# Mutating a minibinder against a Treponema glyoxalase-like domain protein

Target, a glyoxalase-like domain protein from Treponema (possibly a single domain of it): MEIKRLDHITIIVKNLERTMSFYADVMGFTREQTVDCGDHILRYFRVPGGQRIELNQYLYEVADHKGKLNDKGAYRHCAFEVTDISGWEKRITQAGYPFHIPVHDDEKNGVYSGLFLDPNGVEIELIEYKTDIA

Starting binder, 71 residues: MDNFDYTLELAEENKDVFKDRAEYFMDNYGIEDAEELAQYYYDFVLEYTGDEELAERYAAFGLELYNILFN

The site centred on a target loop running from Gly96 to Val103. Around it lay a helix bearing Glu89 and Thr93, a loop bearing Lys68 and Leu69, and strands carrying His104, Leu117 and Glu123. The binder met this surface with four helices.

All structures and outcomes described here were computed, and none was measured in an experiment. Each mutant was made from the working design, meaning the best binder up to that point, and compared with it.

## The central loop and its borders

The first mutant combined Tyr24→Arg and Tyr58→Lys. Tyr24, in binder helix 2, had rested on target His104 and hydrogen-bonded to Asp106. Tyr58, in helix 4, had covered target Thr93 and Pro98 and bonded to the Thr93 backbone. Carrying both mutations, the binder was predicted to bind worse than the working design, and they were dropped. The mutant could not be placed reliably on the target. Flexible, charged chains may have been poor substitutes for the rings, though neither mutation was tested alone.

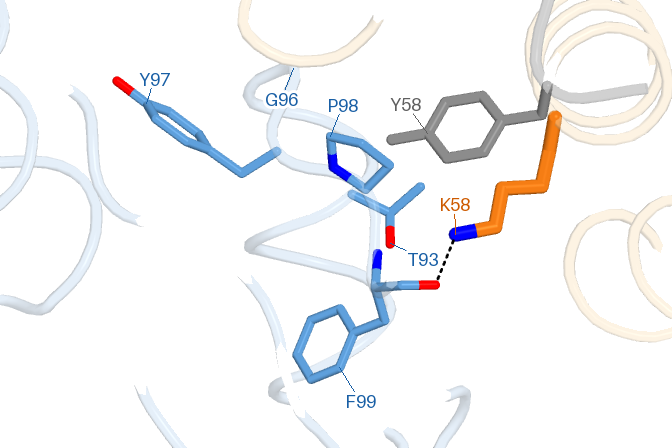
Tyr58→Lys beside target Thr93, Pro98 and Phe99, with the old side chain gray, the new one orange and target residues blue. Throughout, dashed lines are the polar contacts of just the one model drawn; the text counts only contacts that most of the models share.

Phe25→Gln replaced a helix 2 ring that lay against target Pro102 and His104. The predicted outcome was no real change in binding, so Phe25 stayed. Glutamine reached only Pro102, while helix 1 picked up contacts along the central loop and helix 2 lost some near target Leu69. The ring appeared dispensable, perhaps because these shifts balanced out.

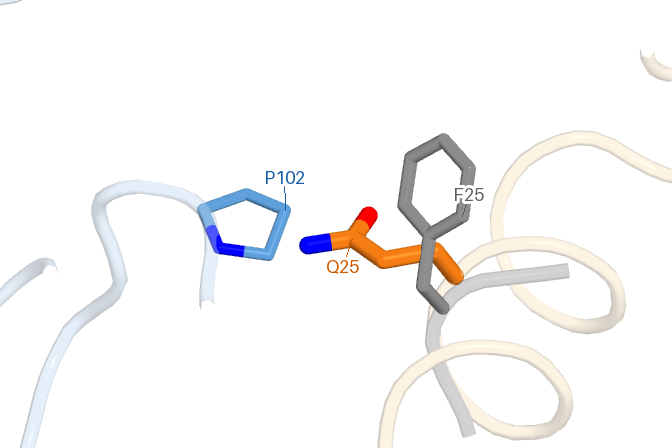
Phe25→Gln beside target Pro102, with the old binder laid onto the new pose.

Phe4→Leu and Glu13→Phe both fell in helix 1, where Phe4 had touched target Pro98 and Glu13 had only grazed Lys66 and Lys68. In this binder, the pair did not alter predicted binding and was not kept. Leu4 met target Gly96 and Pro98, and Phe13 lay along Lys66, Gly67 and Lys68. Covering more of this probably exposed loop brought no evident benefit.

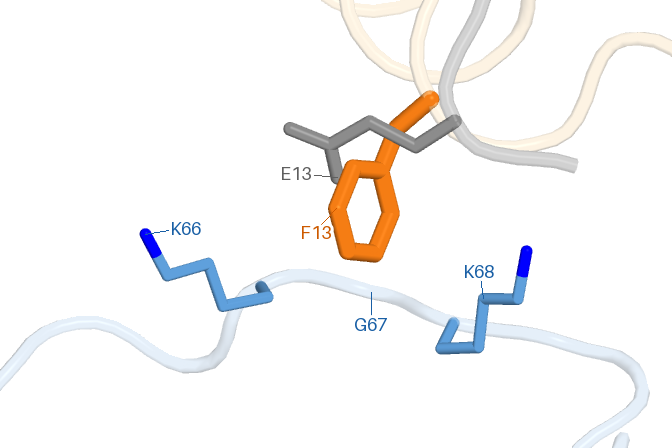
Glu13→Phe beside target Lys66, Gly67 and Lys68.

Phe4→Met and Phe61→His changed rings in helices 1 and 4 that both pressed on target Pro98. This variant lost affinity in the prediction and was discarded. Its position on the target was uncertain. Proline stacks well against aromatic faces, so a flexible chain and a more polar ring may together have covered it less well.

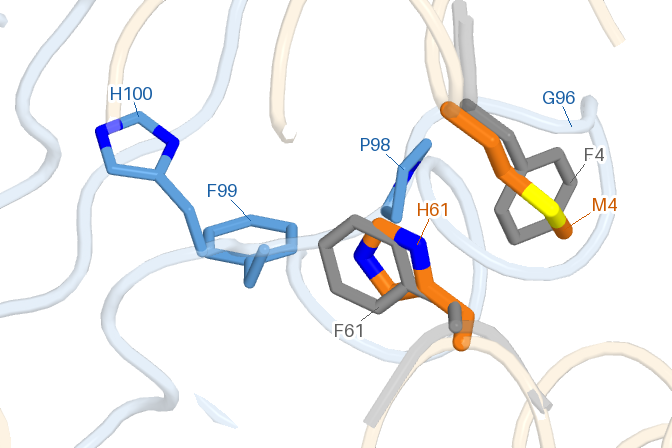
Phe4→Met and Phe61→His around target Gly96, Pro98, Phe99 and His100.

## The flanks and the Arg76–Glu123 patch

Tyr6→Leu was paired with Phe44→His. Tyr6, in helix 1, had merely brushed target Lys14, Arg18, Leu117 and Pro119, while Phe44, in helix 3, had leaned on target Glu89. Carrying these mutations, the binder was predicted to bind far better, and it became the working design. Leu6 settled against target Pro119 and Gly121, and His44 added a hydrogen bond to Glu89. The backbone of binder Met1 also bonded to target Arg18. Leucine plausibly fitted the loop more closely, and histidine offered the carboxylate a partner that phenylalanine could not, but their shares of the gain were not separated.

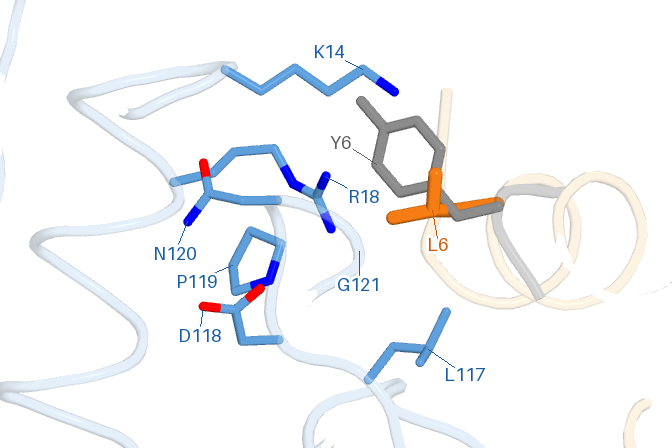
Tyr6→Leu beside target Arg18, Leu117, Pro119 and Gly121.

The next mutant carried Leu10→Met and Val17→Asp. Leu10, in helix 1, had touched target Leu117, and Val17, in helix 2, had touched Leu69 and Asn70. The computed outcome was a gain in binding, and both were carried forward. Met10 reached target Leu69 as well as Leu117, while Asp17 stayed against Asn70 and formed a salt bridge with Arg76. That target arginine lay near the binder's own Arg21, so a negative charge may have eased their repulsion. Either mutation could have supplied the gain.

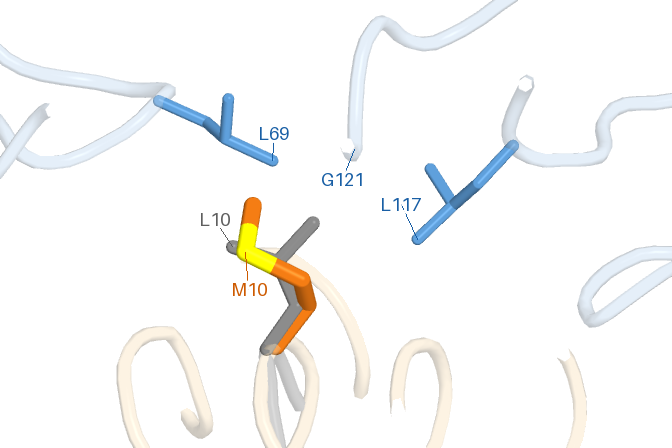
Leu10→Met beside target Leu69, Leu117 and Gly121.

Arg21→Asn and Ala22→Trp changed neighbours in helix 2. Arg21 had lain on target Ile101 and Leu115 and formed a salt bridge with Glu123, whereas Ala22 had scarcely reached Ile101. In this binder, the pair reduced predicted binding and was set aside. Asn21 retained only Ile101. Trp22 spread over target His100, Ile101 and Pro102 and bonded to the His100 backbone. This new surface may have failed to repay the lost salt bridge, or the bulky ring may itself have been a burden.

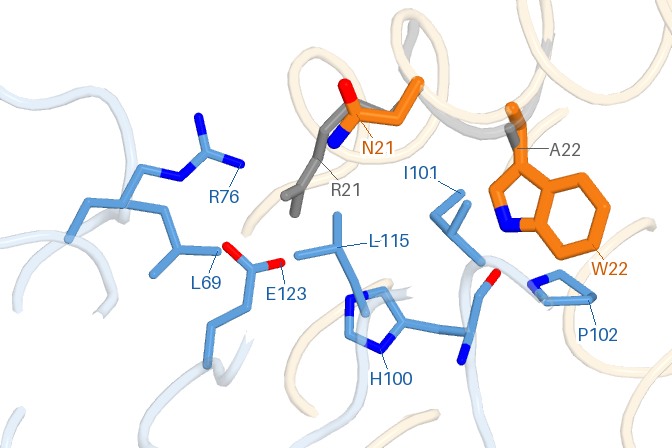
Arg21→Asn and Ala22→Trp among target Arg76, His100, Ile101, Pro102, Leu115 and Glu123.

Asp17→Gln removed the charge paired with target Arg76, and Tyr41→Leu replaced a helix 3 residue that touched target Pro102 and bonded to the Phe99 backbone. The variant kept its predicted affinity, and the working design stood. Gln17 lay against target Leu69, Asn70 and Arg76 and hydrogen-bonded to Glu123. Leu41 held Pro102 without the backbone bond. The salt bridge therefore seemed replaceable, although a gain at one position could have masked a loss at the other.

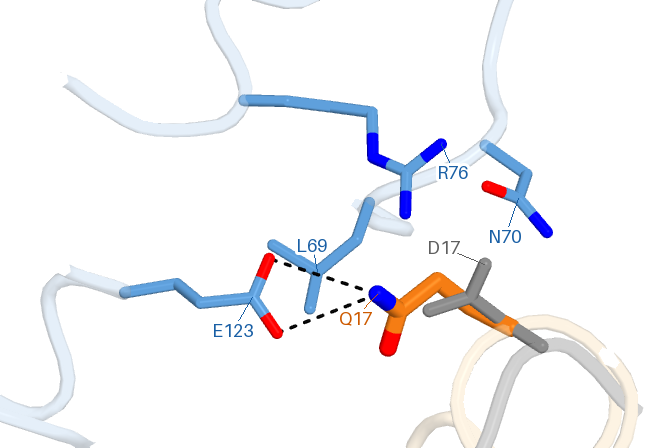
Asp17→Gln among target Leu69, Asn70, Arg76 and Glu123.

## The target backbone and nearby loops

Tyr41→Leu was next combined with Asn3→Tyr. Besides the Tyr41 contacts just described, this disturbed those of Asn3 in helix 1, which had touched target Tyr97 and hydrogen-bonded to Arg18 and the backbone of Leu117 and Asp118. Carrying the pair, the binder was predicted to bind far worse, and it was abandoned. No dependable binding arrangement emerged. Since Leu41 had been tolerated alongside Gln17, suspicion fell on Tyr3 or on the loss of backbone bonds at both positions together.

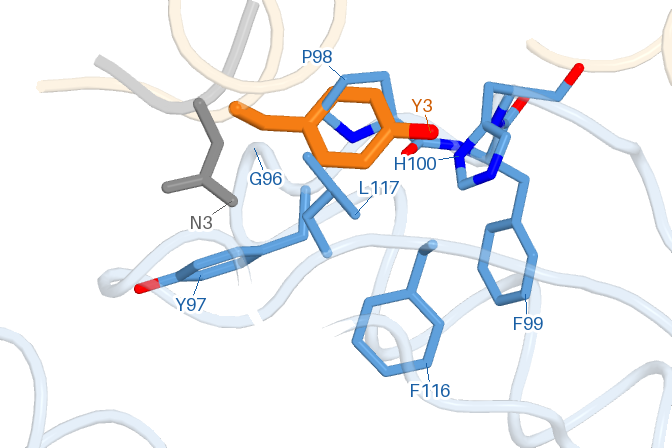
Asn3→Tyr near target Tyr97, Pro98 and Leu117, with the variant laid onto the earlier design's pose.

Asn14→Ser shortened a binder loop residue that touched target Leu69 and bonded to its backbone, and Tyr58→Phe removed the hydroxyl bonded to the target Thr93 backbone. The expected outcome was a loss of binding, so neither was adopted. Ser14 preserved the Leu69 interactions, and Phe58 still covered Thr93 and Pro98. The missing hydrogen bond was the most visible explanation, though serine may have contributed.

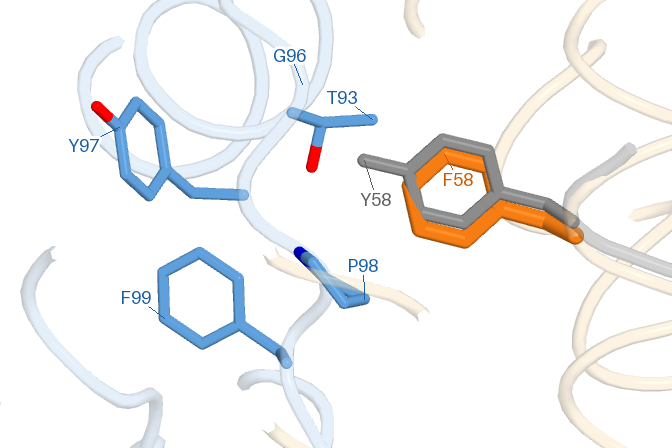
Tyr58→Phe beside target Thr93, Pro98 and Phe99.

Tyr58→Phe then appeared with Tyr40→Gly, which removed a helix 3 ring from target Pro102. In this binder, the mutations again reduced predicted binding and were dropped. Gly40 made no lasting contact, and Phe58 again lacked the backbone bond. The repeat was consistent with a useful polar group at position 58, but glycine both gave up packing and tends to destabilize helices.

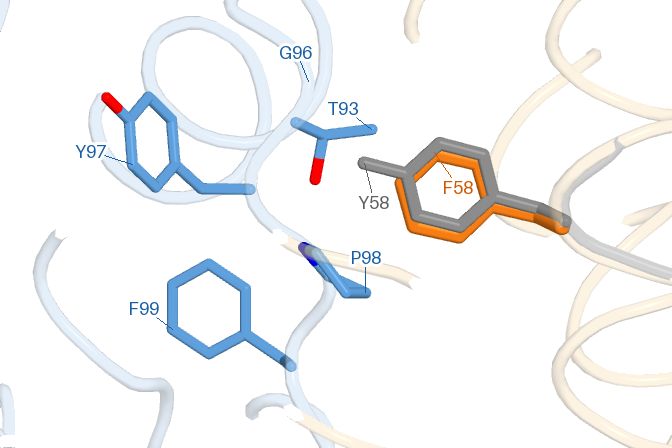
Tyr58→Phe, from the mutant that also carried Tyr40→Gly, beside target Thr93 and Pro98.

Asn3→Tyr was also made alone, replacing the amide bonded to target Arg18, Leu117 and Asp118. This variant lost predicted affinity, and Asn3 was retained. Tyr3 lay against target Gly96, Tyr97 and Pro119 and bonded to Tyr97, but the original hydrogen bonds vanished, as did that between binder Met1 and target Arg18. A small amide apparently matched these closely spaced polar groups better than a large ring.

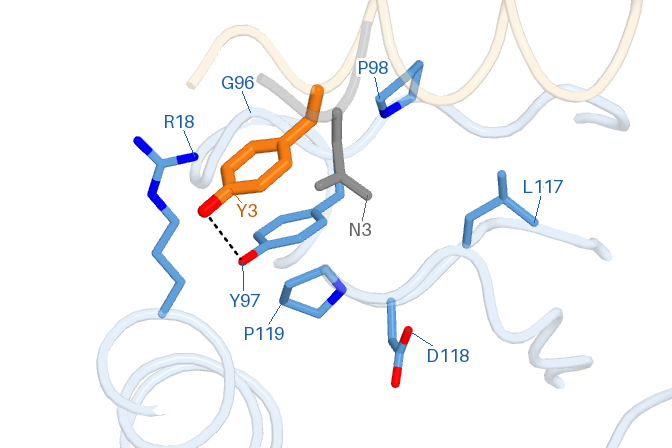
Asn3→Tyr among target Arg18, Tyr97, Leu117, Asp118 and Pro119.

Glu13→Tyr and Phe25→Ser revisited a residue that skimmed target Lys68 and one that covered Pro102 and His104. Carrying both, the binder was predicted to bind worse, and the working design was unchanged. Tyr13 lay along target Lys66 to Lys68, with its backbone bonded to Lys68, but Ser25 hardly reached Pro102. Binder Tyr41 also lost Pro102, and Tyr29 lost His104. Because glutamine had been tolerated at position 25, serine may simply have been too short to support this patch.

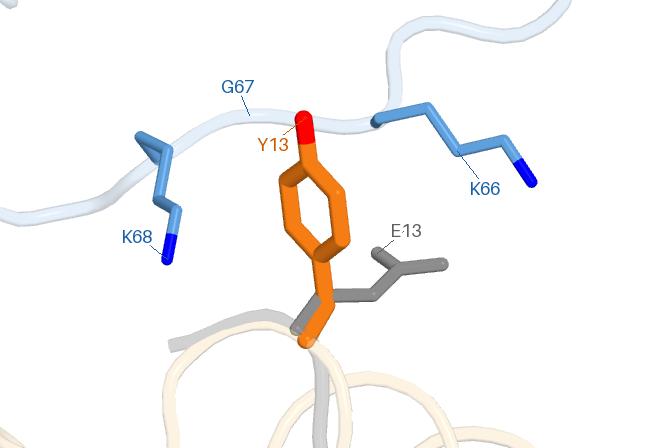
Glu13→Tyr beside target Lys66, Gly67 and Lys68.

## The Glu89–Thr93 helix and the His104 strand

Tyr48→Leu altered a helix 3 residue that had lain on target Glu89 and Lys90 and made hydrogen bonds to both. The predicted outcome was a gain in binding, and this mutant became the working design. Leu48 sat against target Ser86 and Glu89, while binder Phe25 gained contact with Ile101 and Phe61 with His100. The lost hydrogen bonds evidently mattered little, and the smaller side chain may have let the binder seat better on the central loop.

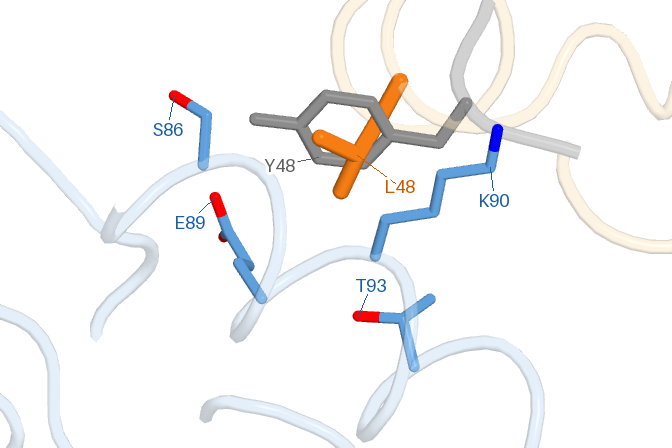
Tyr48→Leu beside target Ser86, Glu89, Lys90 and Thr93.

Ala22→Leu enlarged a residue just within reach of target Ile101, and Tyr58→Gln removed the ring from Thr93 and Pro98. In this binder, the pair did not alter computed binding and was not taken up. Leu22 packed against Ile101, and Gln58 bonded to the target Phe99 backbone, which binder Tyr41 released. Tyrosine was thus not essential here, perhaps because glutamine found another backbone partner or because Leu22 compensated.

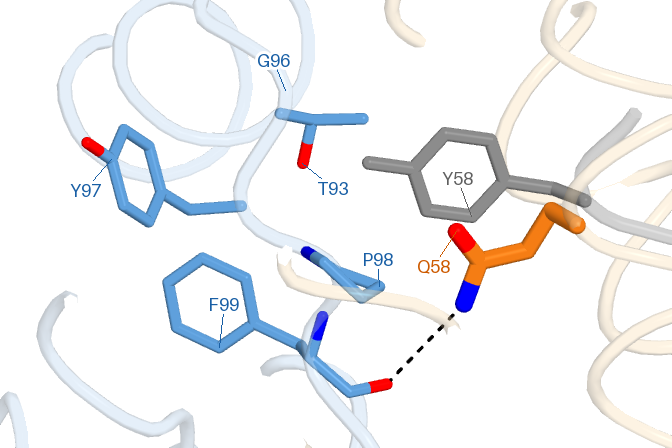
Tyr58→Gln beside target Thr93, Pro98 and Phe99.

Tyr29→Phe took the hydroxyl from a helix 2 residue that rested on target His104 and bonded to the Asp105 backbone. The variant kept its modelled affinity, and Tyr29 remained. Phe29 still lay on His104, suggesting that this peripheral hydrogen bond was worth little more than a bond to water.

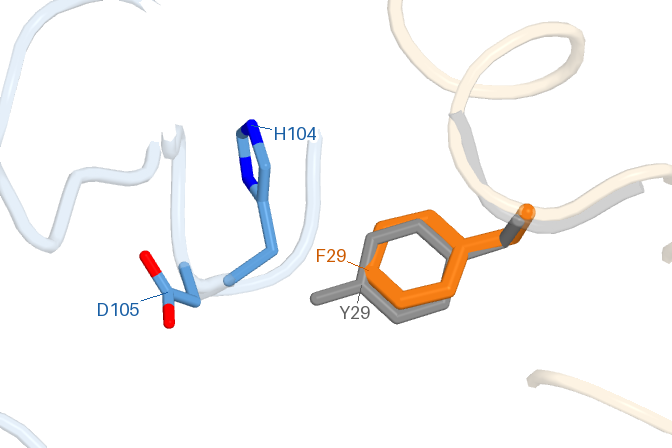
Tyr29→Phe beside target His104 and Asp105.

Val45→Ala and Leu48→Phe changed helix 3, where Val45 had touched target Thr93 and Leu48 had touched Ser86 and Glu89. Carrying these mutations, the binder was predicted to bind worse, and both were discarded. Ala45 lost steady contact, Phe48 lay across target Glu89, Lys90 and Thr93, and the hydrogen bond of binder Tyr58 moved from Thr93 to Phe99. The result agreed with a preference for leucine over a ring at position 48, although losing the valine could also explain it.

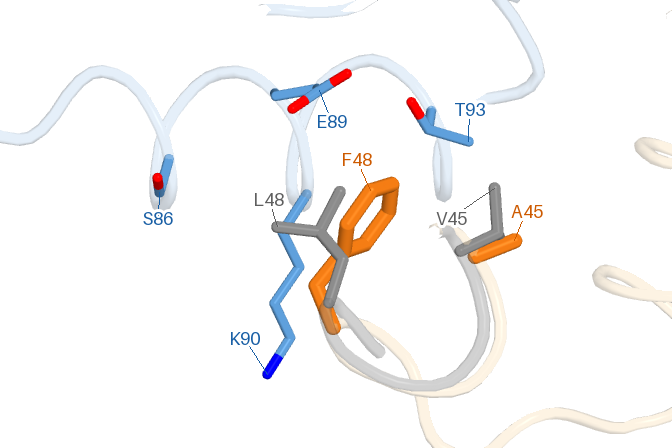
Val45→Ala and Leu48→Phe facing target Ser86, Glu89, Lys90 and Thr93.

## What the target wanted

The best design carried Tyr6→Leu, Leu10→Met, Val17→Asp, Phe44→His and Tyr48→Leu. It was predicted to bind far better than the starting binder, with a confidently modelled interface.

Final binder: MDNFDLTLEMAEENKDDFKDRAEYFMDNYGIEDAEELAQYYYDHVLELTGDEELAERYAAFGLELYNILFN

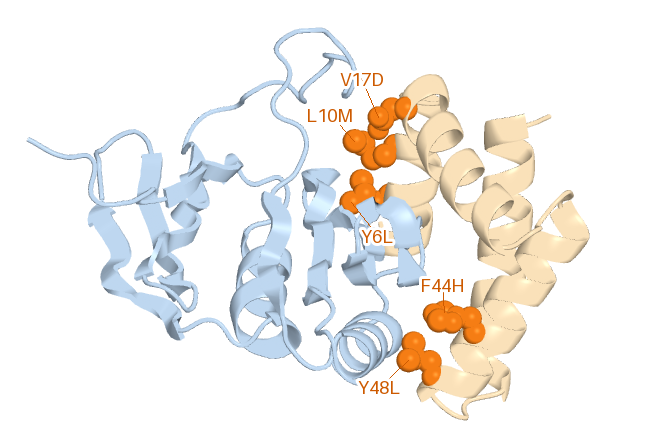
The final complex, with the target pale blue, the binder pale orange and side chains that differ from the start shown as orange spheres.

The predictions favored largely nonpolar cover over the target's central loop, supplied by binder Phe4, Tyr58 and Phe61 on Pro98, Phe18 on His100, and Phe25, Tyr40 and Tyr41 on Pro102. On the flanks they favored aliphatic side chains: Leu6 at target Pro119, Met10 at Leu117, and Val45 and Leu48 along the target helix. They also favored well-placed polar partners, namely Asn3 for target Arg18 and the Leu117–Asp118 backbone, His44 for Glu89, Arg21 for Glu123, aspartate or glutamine at position 17 near Arg76, and tyrosine or glutamine at position 58 for the target backbone.

Single mutations supported Asn3 and Leu48 most directly, while the other preferences rested on paired mutations or modelled contacts. The predictions argued against large rings at binder positions 3 and 48 and, less firmly, against phenylalanine at 58, a short neutral residue at 21, and very small residues at 25, 40 or 45. A ring at position 13 showed no benefit, and the Tyr29 hydroxyl appeared optional.